# Mutational analysis of a minibinder against a thioredoxin-like fold protein

The target was a thioredoxin-like fold domain-containing protein from a Gammaproteobacteria bacterium.

Target sequence: MTRLQNFITQRWLVLALLCLFAGPALANEDDRAGNGPHTVLMEASDLQALGRIVRAAGVPILLMFASEDCHFCERLEAEVLGPMKLAGDDPRRVLLRKIMLETPDNLRDFQGRNISSGELARRKKVGMVPTLYLLDGDGRELVPKIVGYTSPDFYPAYLDQAIDVARARLRQSKVP

Starting binder sequence: MKYRLEKKKDKDGNTIFILVDEDDDDSLILGLDITKDGKQNYEYYDAILTLKDADGKEVKMTAKEFLKILLKAFGFEFVD

Predicted structure:
């Protein structure tokens, strides 16, 4: 078992020397986060890798299925999910991702298969957009899916409570 | 601040590190997934961590800086 105090204090000087010899960072800040402000969700790309973090951390995945010509998808992202991301709920309480139905083959599903976003939506029986799922690391629903964006005044509170329930269920299954 | 670092290796050879804030309901500060083939997947909340060096002196760094140090300690380079 790695203790944070012992790991950091005992190895800090060695790691600091390694950092001094690291070349200039090639990475610009968040070049891969898309081209929007902090309020734009990342598109999902590797749900298997994300699932490993979910199982280890006890933090659920929120997938929003959306399309480019979906006004209610844009409203849900701008009015609810974007503010959650800006407030730091991602990754602290939930991992926010969107699935754009038009995106071609570029998605690794929870089982490691390379599929399209449309195929994932079909397997999840997504009948309309927006549809939100709160999922465990294997892609199983932790709470019932939320279909549509029909009650904007109540949606943020409903979603916040759903996330708490999802987190609790996920942590109960993680208990050794 | 009370942080807990966890390391897990799954049956497929992937290594997972989780840093959580115990004072905030185990909220996730950093998650790092290193596959057996060396691919990196990570999530982090851009927090300033307060740590102590070997002499007991406080050192501050961001969660991203800690991620880079963690990767190098295990023989990996940070990949954006």

All structures and binding effects were computed rather than measured, and may be mistaken.

## N41D+E43D

Both mutations lay in binder strand 4. N41 rested against target A49, while E43 touched target L50, P91 and L95 and formed a salt bridge with R97, close to the like-charged D90. In the prediction, N41D+E43D behaved as a severely compromised binder, and the starting design remained the running best. No reliable complex was obtained. The shorter aspartate may have failed to reach target R97, although the added charge at binder position 41 could also have contributed.

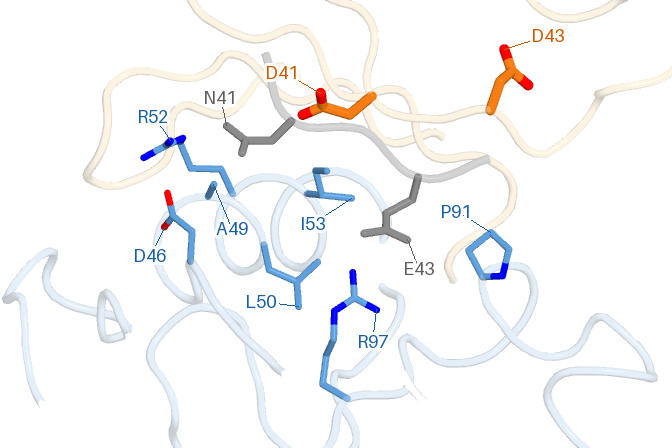
N41D+E43D overlaid on the earlier pose near target D46, A49, L50, P91 and R97, with old side chains gray, new ones orange and target residues blue. In every panel, a dashed line is a polar contact in that particular model; the text counts only contacts that most of the models share.

## D25Y+Y45E+V59L

Binder loop residue D25 formed salt bridges and backbone hydrogen bonds with target R167 and R171, and Y45 lay against target G88, P91 and R92. The binder's V59, in strand 6, had no lasting contact. Against the running best, this variant lost heavily on predicted affinity. Its binding mode was unresolved. Removing the carboxylate between two arginines was a plausible cause, but could not be separated from the other mutations.

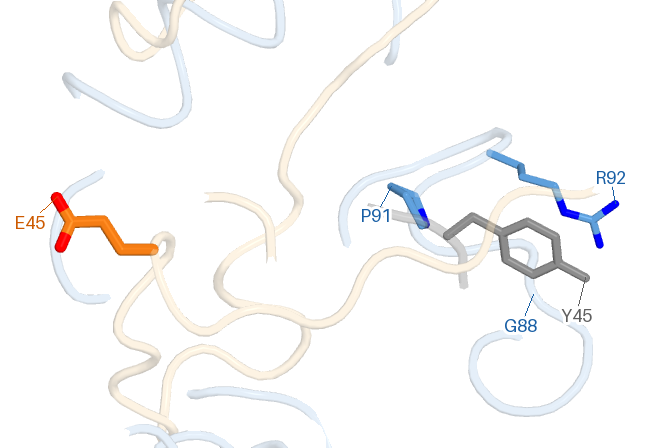
Y45E overlaid on the earlier pose, with target G88, P91 and R92.

## L28V+N41L+F66V

In binder strand 3, L28 contacted target A57, V59 and P91 and shared a main-chain hydrogen bond with R92. Binder N41 touched target A49, and F66, in helix 1, lay off the interface. Modelled engagement of the target waned sharply, and the variant could not be placed with confidence. Valine may have been too short for the nonpolar patch that L28 covered, and shrinking F66 may have loosened the binder's fold.

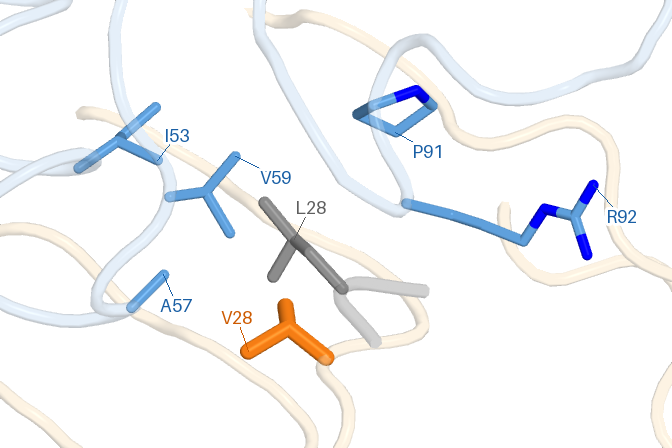
L28V overlaid on the earlier pose, with target I53, A57, V59, P91 and R92.

## D53E+I69R+L70K

Binder D53, in strand 5, and I69 and L70, in helix 1, made no persistent target contact. The prediction suggested that these mutations might render the binder far less potent at binding than the running best. The new residues also stayed off the target, yet the binder adopted a different pose. Charging two hydrophobic helix positions may have disturbed the packing that supported the binding face.

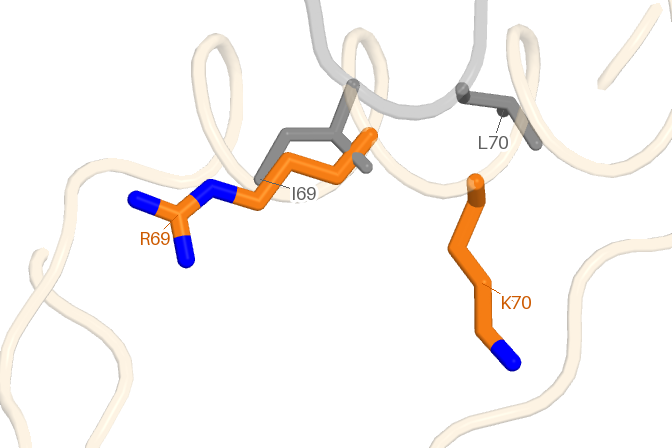
I69R+L70K with the old binder overlaid on the new pose and no target residue near enough to draw.

## A54G+F78I

These mutations affected two binder loop residues, neither in regular contact with the target. The variant behaved computationally as a binder roughly equivalent to the running best and was not retained. The pose shifted, but neither position joined the interface, suggesting that both tolerated smaller side chains.

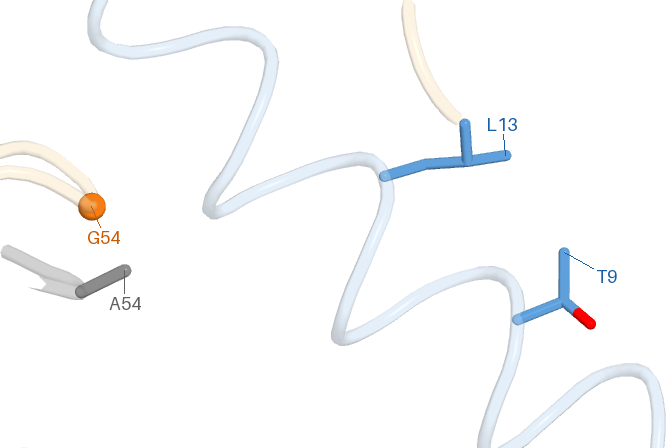
A54G, shown with target T9 and L13.

## I18L+N41Y

I18, in binder strand 2, sat against target A56 and A57, and N41 against target A49. The variant lost to the running best on predicted affinity. L18 kept both partners, and Y41 retained target A49 while adding a hydrogen bond to target D46. However, the binder moved and its Y45 lost contact with target P91. The new bond apparently did not repay the cost of accommodating the altered side chains.

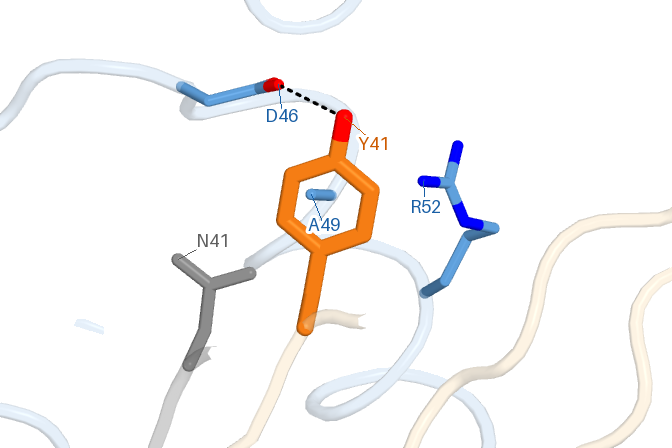
N41Y, shown with target D46, A49 and R52.

## S27R+L51Y+D53Q

S27, in binder strand 3, touched target R92, whereas L51 and D53, in strand 5, had no regular target partners. Predicted engagement fell steeply. In a shifted pose, R27 still lay against target R92, bringing two positive charges together, and the other two positions remained uninvolved. Repulsion was the likeliest explanation, though effects on the fold were not excluded.

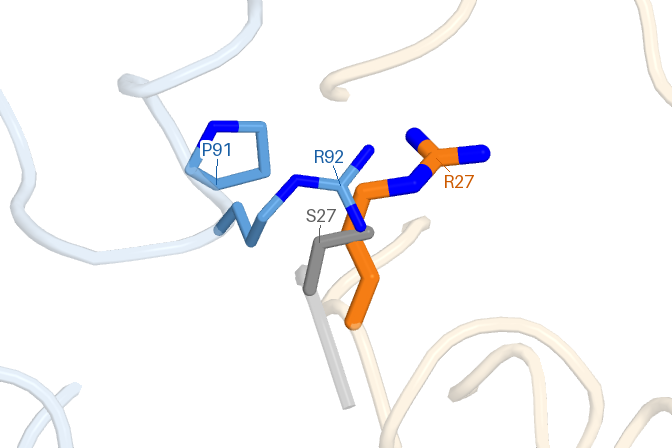
S27R with target P91 and R92, the old binder overlaid on the new pose.

## T35G+Y45Q

T35, in binder strand 3, grazed target R52, and Y45 covered target G88, P91 and R92. T35G+Y45Q was predicted to leave the binder about as potent at binding as the running best, and was not kept. G35 remained marginal, and Q45 only brushed the target around K85 to P91. As the pose shifted, binder D33 gained target A49 and E43 lost target P91. The aromatic ring at position 45 thus appeared dispensable.

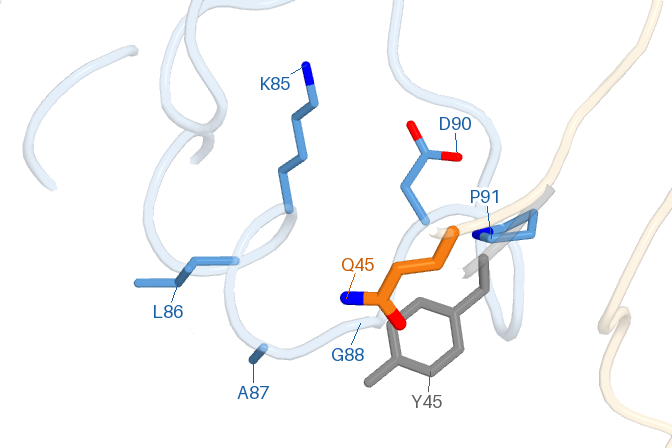
Y45Q with target K85, L86, A87, G88, D90 and P91, the old binder overlaid on the new pose.

## L28S+Y45D

Binder L28 occupied the patch formed by target A57, V59 and P91, and Y45 lay on the target loop bearing P91. The variant behaved as a greatly weakened binder in the prediction, with no dependable pose. Serine probably left the nonpolar patch uncovered, and aspartate may have been poorly suited to a loop that included target D90.

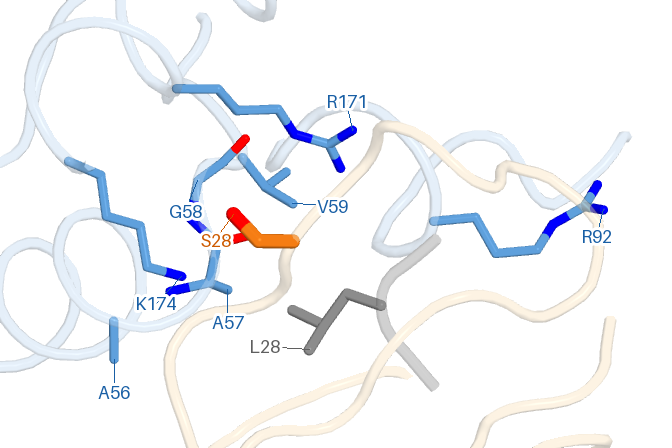
L28S overlaid on the earlier pose near target A56, A57, V59 and R92.

## D33F+Y42F

D33, in binder strand 3, contacted target R52 and I53 and formed a salt bridge with the arginine. Y42, in strand 4, skimmed target I53. Against the running best, the variant lost by a wide margin on computed affinity. F33 touched target A49, R52 and I53, and F42 stayed peripheral, but the salt bridge was gone and binder N14 lost its contact with R52. Either the missing charge or the bulky ring could have displaced the binder, and Y42F was not tested separately.

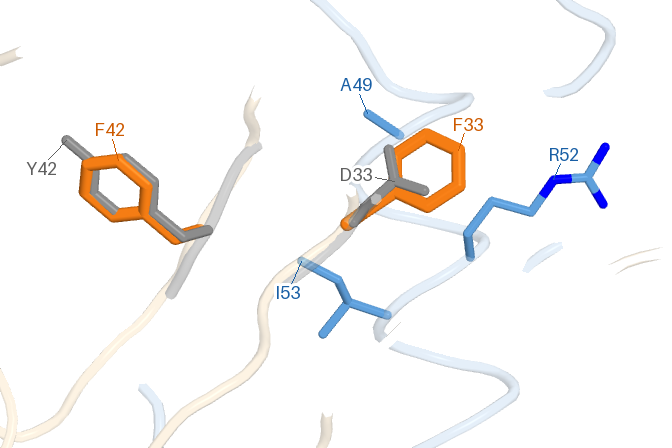
D33F+Y42F, shown with target A49, R52 and I53.

## E6Y+T35S

E6, in binder strand 1, made glancing contact with target A56 and K174, as T35 did with target R52. Modelled engagement persisted essentially unchanged, so the starting design stayed the running best. Y6 had no lasting partner, S35 still grazed R52, and a shift brought binder D33 against target A49. Both mutated positions seemed to contribute little.

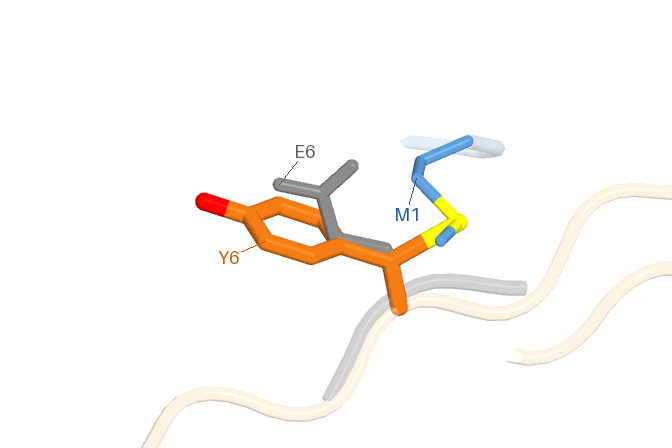
E6Y with target M1, the old binder overlaid on the new pose.

## I18V+Y45A

Binder I18 touched target A56 and A57, and Y45 touched target G88, P91 and R92. The prediction indicated that I18V+Y45A might render the binder more potent at binding, and it became the running best. V18 kept both alanines, and A45 kept P91 and R92. With the pose adjusted, target R92 gained a backbone hydrogen bond with binder D46 and lost its salt bridge with binder D24. Smaller side chains may have let the surfaces fit more closely, but neither mutation could be credited alone.

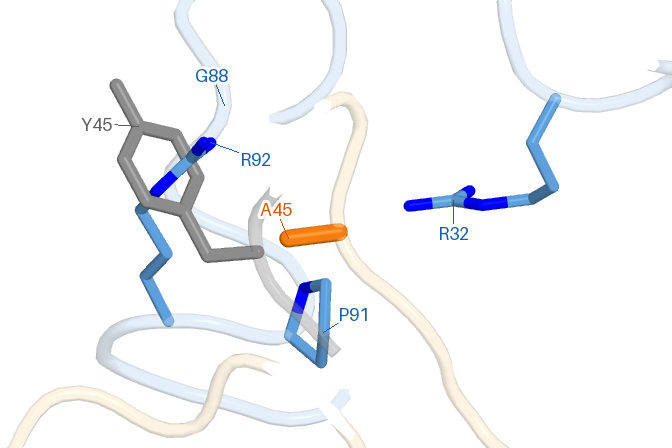
Y45A, shown with target R32, G88, P91 and R92.

## Y3Q+D25Y+D80K

Binder D25 still paired with target R167 and R171, while Y3, in strand 1, and the terminal D80 had no stable target contacts. The variant behaved in the model as a badly compromised binder and gave no trustworthy complex. Both variants containing D25Y had now fared alike with different companions, which supported, without proving, a need for negative charge beside these arginines.

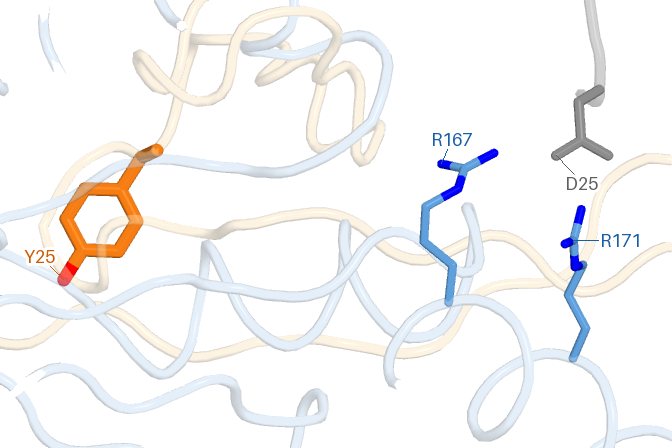
D25Y overlaid on the earlier pose, with target R167 and R171.

## E43L+K68R

Binder E43 lay across target L50, P91 and L95 and paired with R97, whereas K68, in helix 1, was off the interface. The variant lost heavily to the running best on expected affinity, and its placement was uncertain. Together with the earlier E43D variant, this suggested that the site needed both reach and charge, since aspartate offered only the charge and leucine only nonpolar bulk.

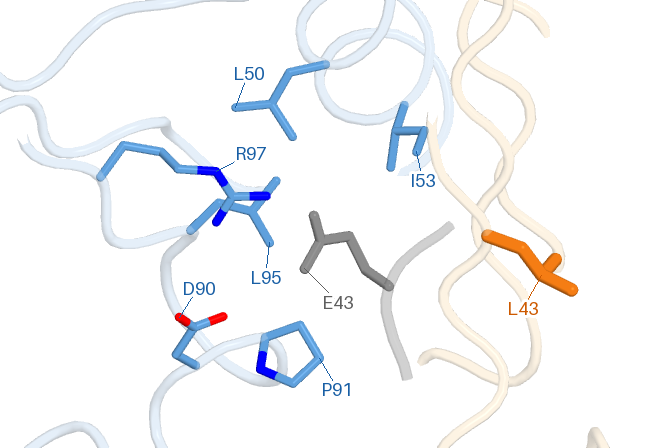
E43L overlaid on the earlier pose near target L50, D90, P91, L95 and R97.

## I16V+F74V

I16, in binder strand 2, rested on target R52, and F74, in helix 1, had no persistent target partner. Predicted engagement intensified, and both mutations were carried into the running best. V16 touched target I53 as well as R52, and binder D33 gained target A49. Trimming position 16 may have improved the seating against the target helix, although V74, still off the interface, could have acted indirectly.

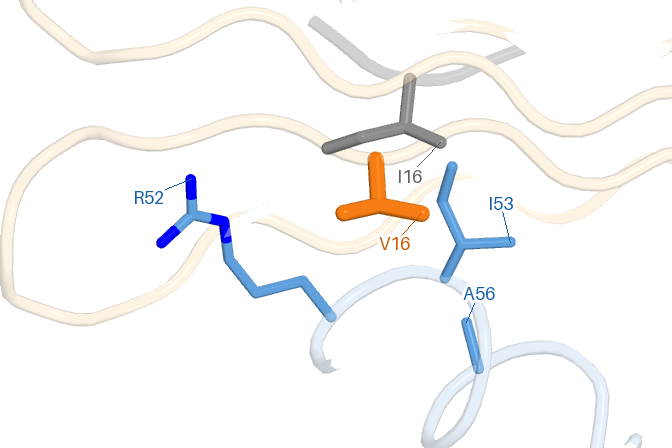
I16V, shown with target R52, I53 and A56.

## V20Y+D26G

V20, in binder strand 2, had no regular target contact, and D26, in strand 3, lightly touched target A57 and R171. The model suggested that V20Y+D26G might make the binder less potent at binding than the running best. In the shifted pose, Y20 only brushed target K174, and G26 target R92. These faint contacts did not explain the result, though glycine may have made the strand too flexible.

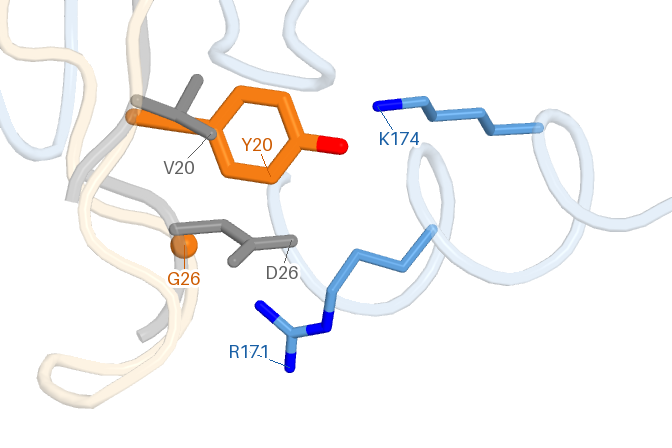
V20Y+D26G, shown with target R171 and K174.

## D12E+V20Y+D33L

Binder loop residue D12 and strand residue V20 lacked stable target contacts, while D33 touched target A49, R52 and I53 and formed a salt bridge with R52. The variant behaved as an improved binder in the prediction and became the running best.

L33 kept the same three neighbors, and the longer E12 now supplied a salt bridge to target R52. Y20 lay against target A57 and hydrogen-bonded to the backbone of A56 and A57. As the pose shifted, binder K8 bonded to the backbone of target A56, V16 moved from target R52 and I53 to A56, and binder D21 paired with target R92, which lost its bond to binder D46.

E12 may have freed position 33 for nonpolar packing by taking over its charge pairing, a compensation the D33F variant had lacked. Because V20Y had also appeared in a losing variant, any benefit from it probably depended on context.

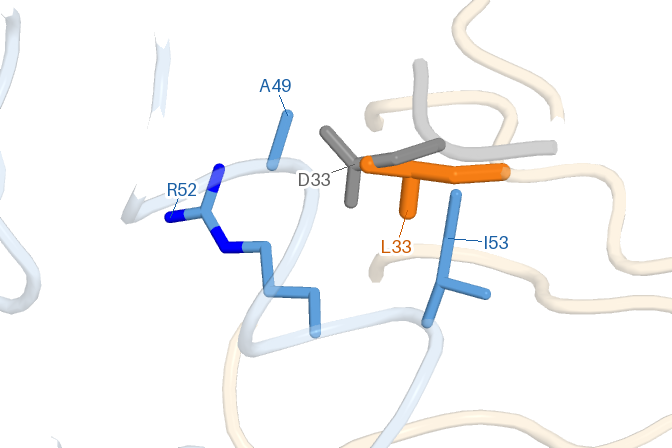
D33L, shown with target A49, R52 and I53.

## L28D+L33W+A45F

Binder L28 contacted target A57, V59 and P91, L33 contacted target A49, R52 and I53, and A45 contacted target P91 and R92. Against the running best, the variant lost severely on predicted affinity and was discarded. No credible binding mode emerged. A carboxylate was probably costly on the nonpolar patch, consistent with the other L28 variants, and the two large aromatic residues may have crowded the interface.

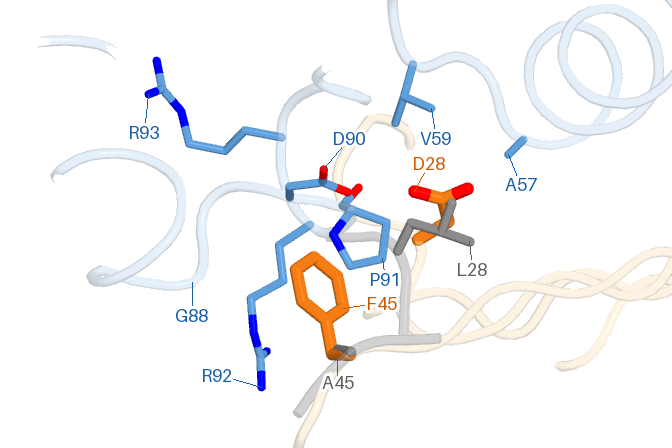
L28D+A45F overlaid on the earlier pose near target A57, V59, D90, P91 and R92.

## D12E+I16V+I18V+V20Y+D33L+Y45A+F74V

The best design overall combined these mutations. It was predicted to bind far better than the starting design, through a confidently modelled interface.

Final binder sequence: MKYRLEKKKDKEGNTVFVLYDEDDDDSLILGLLITKDGKQNYEYADAILTLKDADGKEVKMTAKEFLKILLKAVGFEFVD

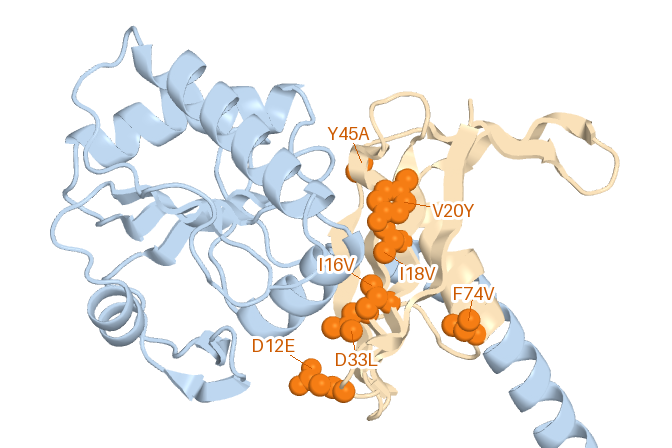
The final complex, with the target pale blue, the binder pale orange and side chains differing from the start as orange spheres.

The predictions favored compact nonpolar side chains against the target's A49 to A57 helix and P91 loop. On the binder, these were valines at 16 and 18, leucines at 28 and 33, and alanine at 45, with N41 beside target A49. Binder Y20 and K8 added hydrogen bonds to the backbone of the target helix.

Around these contacts, the predictions favored acidic binder residues facing target arginines: E12 with R52, D21 and D24 with R92, D25 with R167 and R171, and E43 with R97. They disfavored variants that shortened L28 or made it polar, replaced D25 or E43, put a positive charge at 27, placed aromatic residues at 33 or 41, or charged the hydrophobic positions of helix 1. Since every variant carried several mutations, these single-position preferences remained inferences.